# Reading an Acidic, Proline-Edged Surface: A Minibinder Against a Nucleotidyltransferase Domain

The surface covered by this binder combines two kinds of chemistry. One part is rich in acidic side chains, with short greasy strand residues among them; the other is edged by prolines, a phenylalanine and an arginine. The target is a bacterial polymerase beta nucleotidyltransferase domain-containing protein, and in this family clustered aspartates typically hold the catalytic metal ions. The binder is an 85-residue helical minibinder.

Nobody measured binding here: the structures and the outcomes alike come from a structure prediction model.

Target sequence: MTEEVLESIAQRIARAFQPEKVILFGSYASGMPTPDSDVDILVIMETALRPPERDLIVSDLFRPRPCPMDILVYTPQEVQEQLRKRDPFIAEVLRTGRVLYAQK

Starting design: MREIAKAYLERGIRLEREGASDDVIYDFAYRFMKLAIKFLRKVPHEEAREAAEEIKRGFEDPSTSAAEVRELFREFIREMAEALA

A model of the two together, with the target as the first chain:
Amino acid sequence: MTEEVLESIAQRIARAFQPEKVILFGSYASGMPTPDSDVDILVIMETALRPPERDLIVSDLFRPRPCPMDILVYTPQEVQEQLRKRDPFIAEVLRTGRVLYAQK
Amino acid sequence: MREIAKAYLERGIRLEREGASDDVIYDFAYRFMKLAIKFLRKVPHEEAREAAEEIKRGFEDPSTSAAEVRELFREFIREMAEALA
């Protein structure tokens, strides 16, 4: 997986959805992917959709997929709620993830 | 990943015990299923993988109700408890 491909993924999401952030997490962010690894992406953006629908519409940008991918979409409010509740997943993504795109 | 999955299992058990609404369970089940699939890729537990896949298919079908997801979630929680034991 090249940096050019990762940047292309983030830019495509940014153009389509104007998210606040696109964050790479998991083994690709830590630099230790295996052949079975997905490219794990957290997208932070405003939306009125429920989580399964969000993940679907963002994933549809990549048909056919350039690589195995796992896309999760949270609203900024949901991220703040999870941090306030000390959710270990969101905390780990923000601690170890790599921001590929950020508004502002 | 195992520790994050354990935390989510405990939260899922608590939500069921406390009688959380079907909608609360629906959103949590989606989140937990996504994490569990990643965990189970590296852990051989056929029944947990099958339970996670069944929930995933439920979310892929727009006609699936929150109540139906809740029923699937009970089986999923049981299997994840075994996988994480």

In the starting model, the binder's helix 1 placed I4, A7 and Y8 around the target's D87, P88 and F89. Helix 2 did most of the work. Its D23 and D27 paired with the target's R50, Y26 and Y30 lay against P51 and P52, and K34, K38 and R41 reached the aspartates D38, D40, D55 and D70. L35 met F89, and F59 on helix 3 touched P52. This design was the first reference. Each round changed two binder residues, and a variant replaced the reference only if it was predicted to be better.

## Round 1: R11->F and K34->A

R11->F altered helix 1 and K34->A altered helix 2. Together they made the binder far less likely to bind, by the model, and the reference stayed. R11 had only grazed the target's Q82 and D87, whereas K34 formed salt bridges with D55 and D70 and lay against L72. The variant could not be placed with confidence, so its new contacts are unknown. Losing K34's positive charge between two aspartates probably hurt, though the pair cannot be separated.

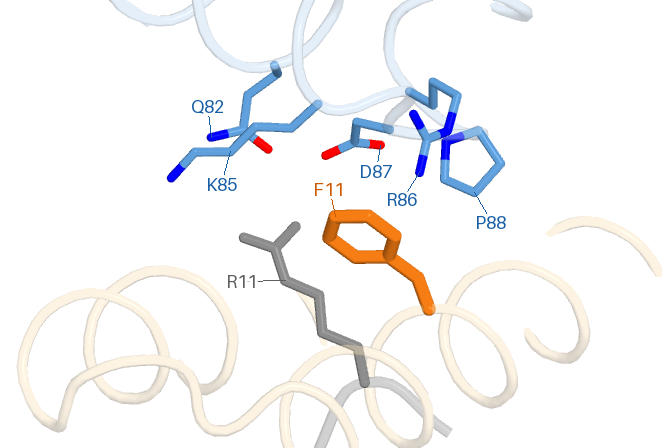
R11->F on the binder, near Q82, D87 and P88 of the target, with the old side chain in gray, the new one in orange and target residues in blue. The close-ups each come from a single predicted structure, whose polar contacts are dashed; a bond that most other predictions lack is treated as absent in the text.

## Round 2: V69->I and R70->S

Both mutations fell on helix 4. They were predicted to be strongly deleterious, and the reference was kept. Neither V69 nor R70 had a steady contact with the target, and the model gave no trustworthy placement for the variant. The contacts do not explain this result.

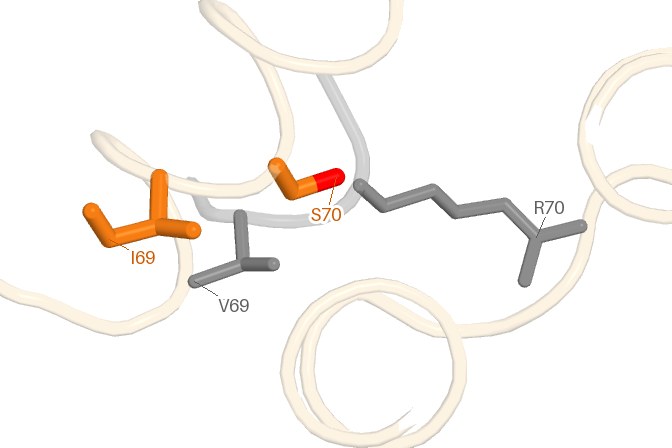
V69->I and R70->S on helix 4, with no target residue close enough to be drawn.

## Round 3: L35->Y and F59->L

L35->Y changed helix 2 and F59->L changed helix 3. Predicted binding was greatly reduced, so neither mutation was carried forward. L35 had rested on the target's F89, and F59 on P52. No reliable pose emerged to show what Y35 and L59 would do. Tyrosine is bulkier and more polar than leucine, and leucine lacks the aromatic ring of F59; either change may have contributed.

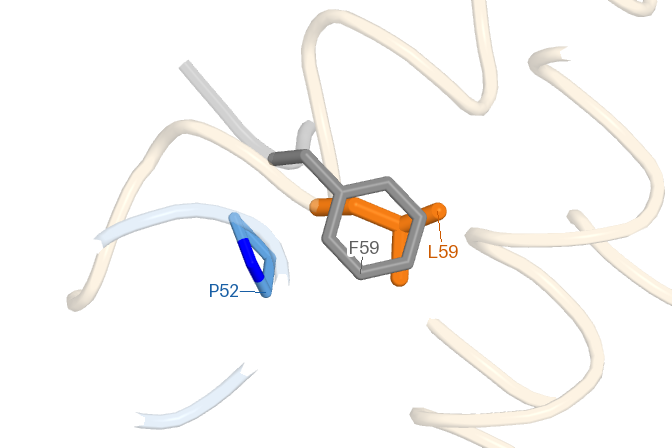
F59->L beside the target's P52, with the variant laid onto the earlier design's pose.

## Round 4: K34->R and E75->D

This round put arginine at K34 on helix 2 and aspartate at E75 on helix 4. Predicted binding was essentially unchanged, and the reference stayed as it was. R34 kept the salt bridges to the target's D55 and D70 and the contact with L72, and its side chain added a hydrogen bond to the backbone of I71. Position 75 had no steady target contact before or after. Both mutations preserved charge, which probably explains the small effect.

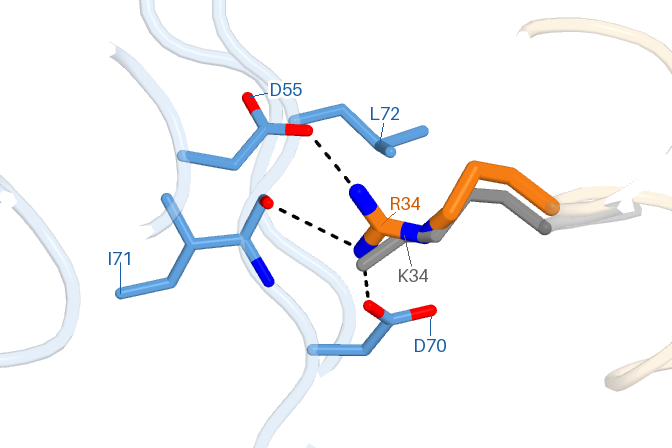
K34->R among the target's D55, D70, I71 and L72.

## Round 5: R31->Q and L35->N

Both mutations were on helix 2. The variant came out far behind in the prediction and was dropped. R31 had lain against the target's P51 and Y74 and paired with E78, but it also sat close to R54, a like charge. L35 had covered F89. The variant's own contacts could not be read. Polar N35 is a poor match for greasy F89, a likely part of the loss; the share due to Q31 is unknown.

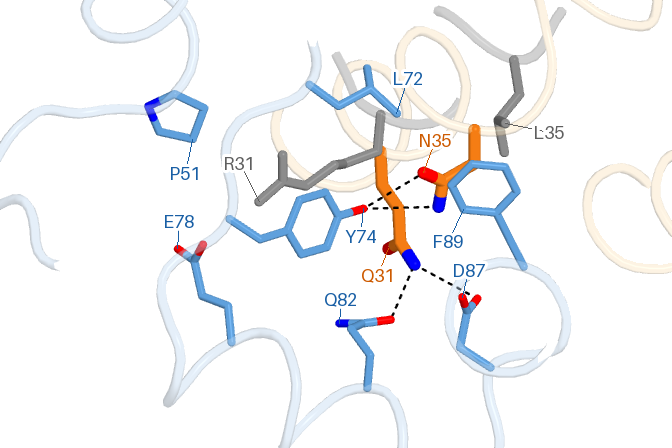
R31->Q and L35->N near the target's P51, Y74, E78 and F89.

## Round 6: R31->I and R41->K

Here helix 2 received isoleucine at R31 and lysine at R41. The variant was more likely to bind, by the model, and became the new reference with both mutations. I31 gave up the salt bridge with the target's E78 and made only light contact with P51, L72 and Y74. K41 kept the salt bridge with D38. Removing the like charge near R54 may have helped, but the two mutations were not tested apart.

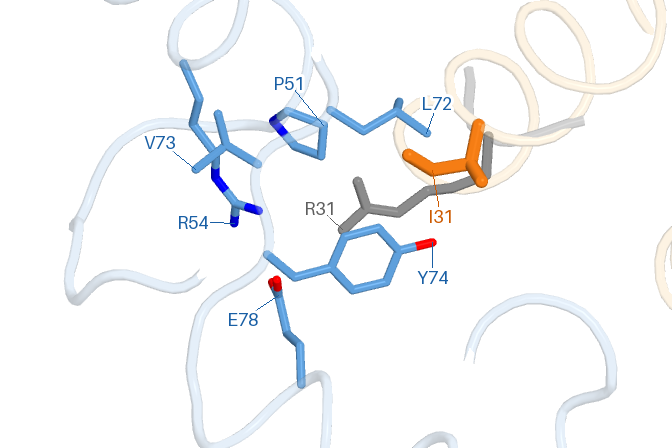
R31->I near the target's P51, R54, L72, Y74 and E78.

## Round 7: Y8->F and R11->E

Both mutations were on helix 1. The modelled interaction got weaker, and the reference held. Y8 had hydrogen-bonded to the target's D87 and touched F89; F8 kept only F89. R11, which in this reference paired with D87 and hydrogen-bonded to Q82, became E11, which paired with K85 instead. I4 gained contact with E92, and I31 with P51, yet these did not make up the difference. The likely cost was the loss of both polar links to D87.

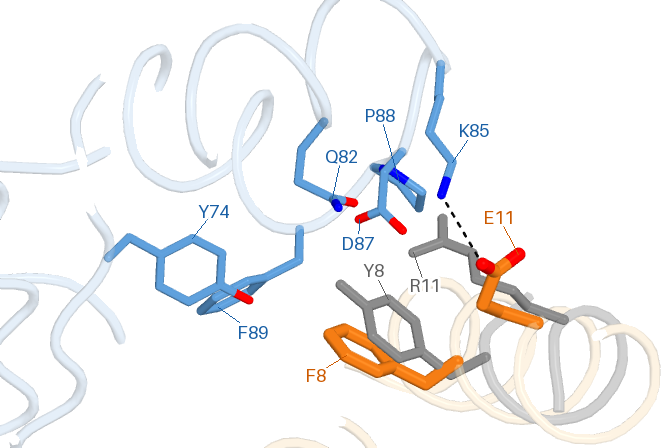
Y8->F and R11->E near the target's Q82, K85, D87 and F89.

## Round 8: R11->Q and K41->Y

R11->Q was on helix 1 and K41->Y on helix 2. The pair was predicted to be strongly deleterious and was not kept. R11 had contacted the target's Q82 and D87, and K41 had formed a salt bridge with D38. The variant had no dependable pose. Both mutations removed a positive charge facing an aspartate, which is a plausible reason for the drop.

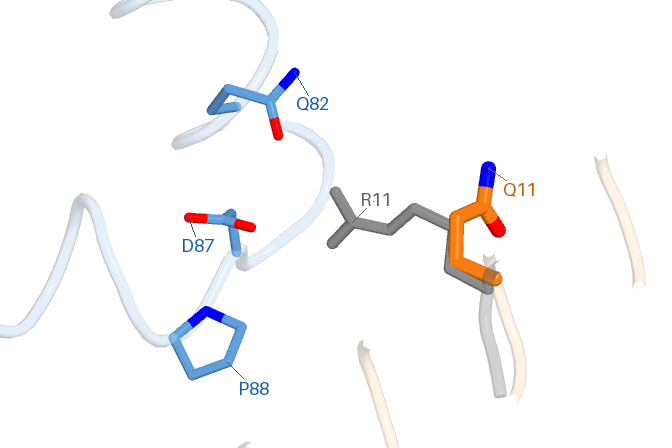
R11->Q near the target's Q82, D87 and P88, with the variant laid onto the earlier design's pose.

## Round 9: K34->V and L35->N

These neighbors on helix 2 changed together. The variant was far less likely to bind, by the model, and the reference remained. K34 had paired with the target's D55 and D70, hydrogen-bonded to the backbone of I71 and lain along L72; L35 had covered F89. The replacements' contacts could not be resolved. In effect, a greasy residue now stood where charge was needed and a polar one where grease was needed, so either could have done damage.

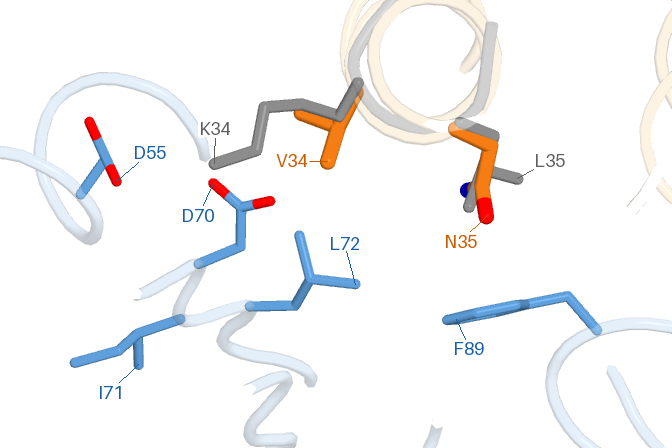
K34->V and L35->N near the target's D55, D70, L72 and F89.

## Round 10: I4->R and D27->Q

I4->R altered helix 1 and D27->Q altered helix 2. Predicted binding fell sharply, and the mutations were discarded. I4 had nestled against the target's P88 and F89, while D27 had bridged to R50 and touched P51. Their replacements could not be placed with confidence. Arginine puts charge beside a greasy pair, and glutamine cannot form D27's salt bridge; both are reasonable suspects.

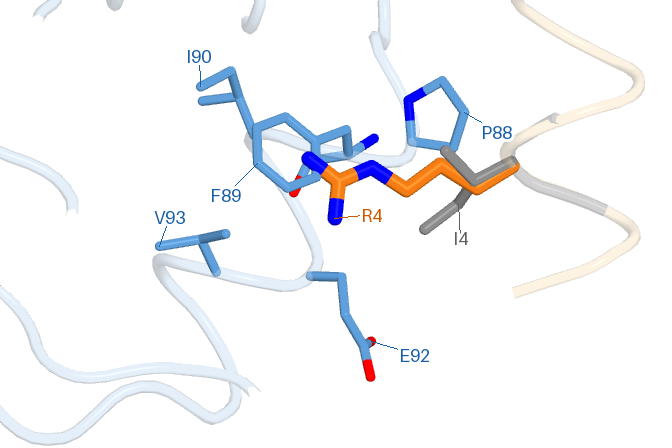
I4->R near the target's P88, F89 and E92, with the variant laid onto the earlier design's pose.

## Round 11: R11->H and K41->Y

Histidine replaced R11 on helix 1, and tyrosine replaced K41 on helix 2. The variant came out far behind in the prediction, leaving the reference in place. R11's links to the target's Q82 and D87 and K41's salt bridge to D38 were again at stake, and again no firm pose was produced. Histidine is often uncharged, and tyrosine normally is, so weaker pairing with the aspartates is the likeliest reading.

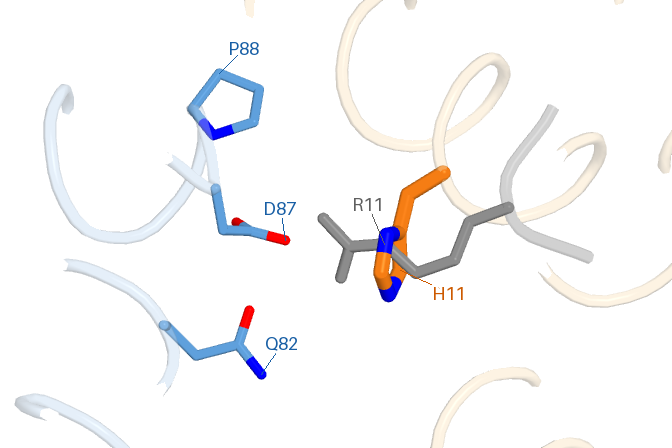
R11->H near the target's Q82, D87 and P88.

## Round 12: D23->N and Y30->V

Both mutations were on helix 2. They were predicted to be strongly deleterious, and the reference was unchanged. This variant did have readable contacts. N23 kept a hydrogen bond to the target's R50 but lost the salt bridge. V30 still touched P51 and P52 but lost D55, including the hydrogen bond. Y26's contact with R50 and F59's with P52 also disappeared. The loss of charge pairing and of an aromatic, hydrogen-bonding side chain fits the result, without dividing the blame.

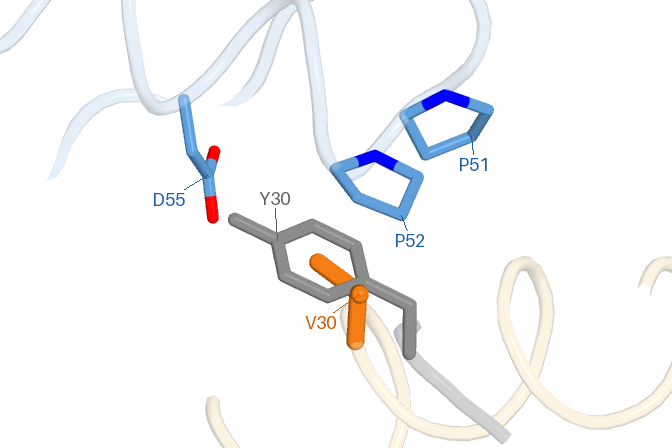
Y30->V beside the target's P51, P52 and D55.

## Round 13: L35->Y and F59->H

L35->Y returned on helix 2, now with F59->H on helix 3. Predicted binding was greatly reduced, and neither mutation was adopted. L35 had covered the target's F89 and F59 had touched P52; the new contacts could not be trusted. Histidine keeps a ring but is more polar than phenylalanine, and Y35 brings extra bulk, so both remain possible causes.

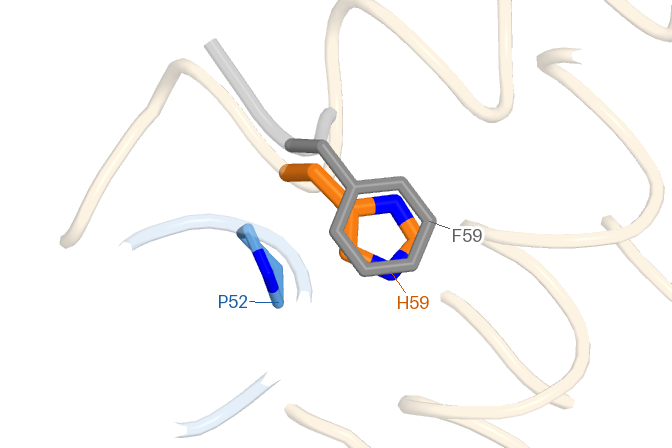
F59->H beside the target's P52.

## Round 14: Y8->M and Y30->L

Methionine replaced Y8 on helix 1, and leucine replaced Y30 on helix 2. The variant was much less likely to bind, by the model, and the reference was retained. Y8 had hydrogen-bonded to the target's D87 and touched F89; Y30 had hydrogen-bonded to D55 and lain against P51 and P52. The variant's pose was too uncertain to interpret. Neither replacement can make a tyrosine's side-chain hydrogen bond, a probable source of the loss.

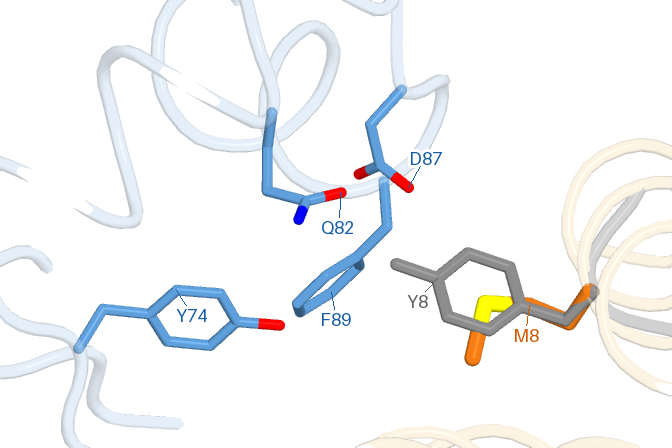
Y8->M near the target's D87 and F89, with the variant laid onto the earlier design's pose.

## Round 15: I13->R and A29->G

I13->R was on helix 1 and A29->G on helix 2. The pair was predicted to be beneficial, and both mutations entered the new reference. Neither position had a steady target contact before or after. I4 did gain contact with the target's E92, but the same gain had appeared in round 7, where predicted binding fell. The contacts therefore do not account for the improvement.

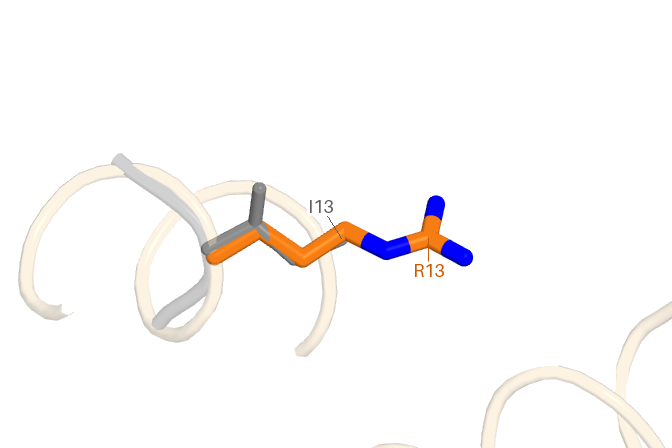
I13->R on helix 1, with no target residue close enough to be drawn.

## Round 16: I4->V and K34->E

I4->V shortened a side chain on helix 1, and K34->E reversed a charge on helix 2. The modelled interaction became far weaker, and the reference stood. I4 had touched the target's P88, F89 and E92. K34 had paired with D55 and D70, bonded to the backbone of I71 and lain along L72. No confident placement was available for the variant. Glutamate facing two aspartates should repel them, the likeliest main cause, though V4 may have added to it.

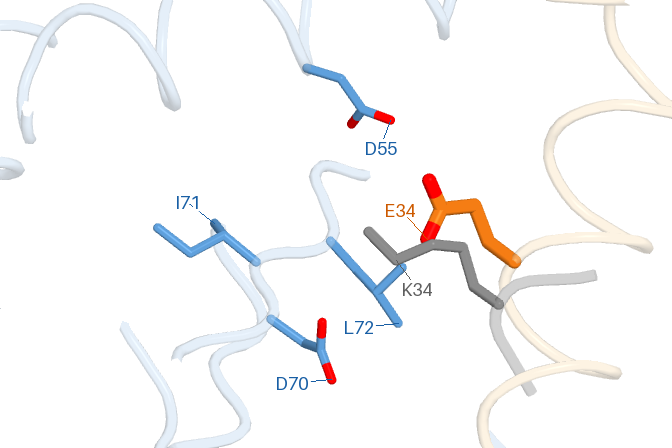
K34->E facing the target's D55 and D70, near I71 and L72.

## Round 17: E46->P and E60->L

Both mutations were on helix 3. Predicted binding was reduced, and neither was carried forward. Positions 46 and 60 had no steady target contact in either model, but nearby F59 lost its contact with the target's P52. Proline tends to disrupt helices, so a disturbed helix 3 is one possible explanation.

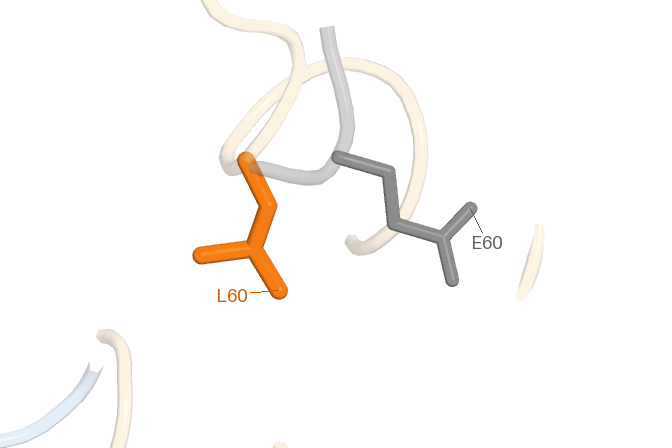
E60->L on helix 3, with the old binder laid onto the new pose and no target residue close enough to be drawn.

## The best design

The overall best was the reference set in round 15, carrying R31->I, R41->K, I13->R and A29->G. It is predicted to bind better than the starting design, and its modelled interface is confident.

Final design: MREIAKAYLERGRRLEREGASDDVIYDFGYIFMKLAIKFLKKVPHEEAREAAEEIKRGFEDPSTSAAEVRELFREFIREMAEALA

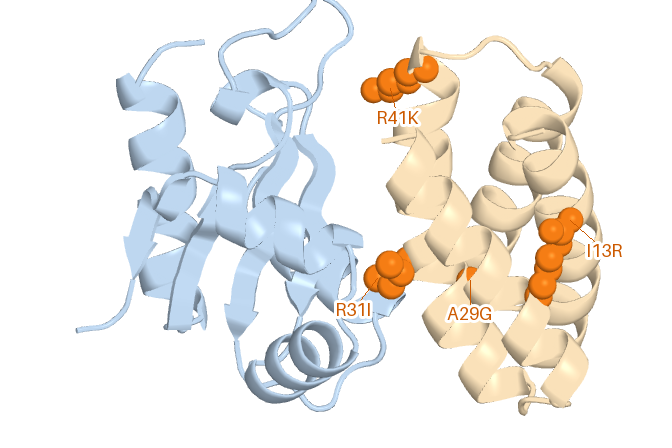
The whole final complex, with the target in pale blue, the binder in pale orange and the side chains that differ from the start as orange spheres.

## What this target wants from a binder

The predictions favor positive charge toward the target's aspartates. At K34, lysine and arginine served equally well beside D55 and D70, while alanine, valine and glutamate all appeared in variants that fell far behind. Position 41 tolerated lysine in place of arginine opposite D38, but both variants with tyrosine there fared badly. R11 is best left as arginine near Q82 and D87: phenylalanine, glutamate, glutamine and histidine all came with losses, though never tested alone. K38, which pairs with D40 and D70, was never changed.

Around R50 the need is reversed. D23 and D27 supply negative charge, and the variants that neutralized either one did poorly, each alongside a second mutation.

The greasy contacts seem to want a close match. I4 and L35 suit P88 and F89, and polar, charged or resized replacements there were always part of losing pairs. Y8 and Y30 combine an aromatic face with a hydrogen bond to D87 or D55, and F59 offers its ring to P52; keeping all three is the safer course. Position 31, near R54, accepted isoleucine in an improved variant, so a positive charge is not essential there.

Avoid, then, acidic or greasy residues facing the aspartates, and polar ones against F89. Positions away from the interface also deserve care: changes on helices 3 and 4 lowered predicted binding without touching the target, while I13->R with A29->G raised it for reasons the contacts do not reveal.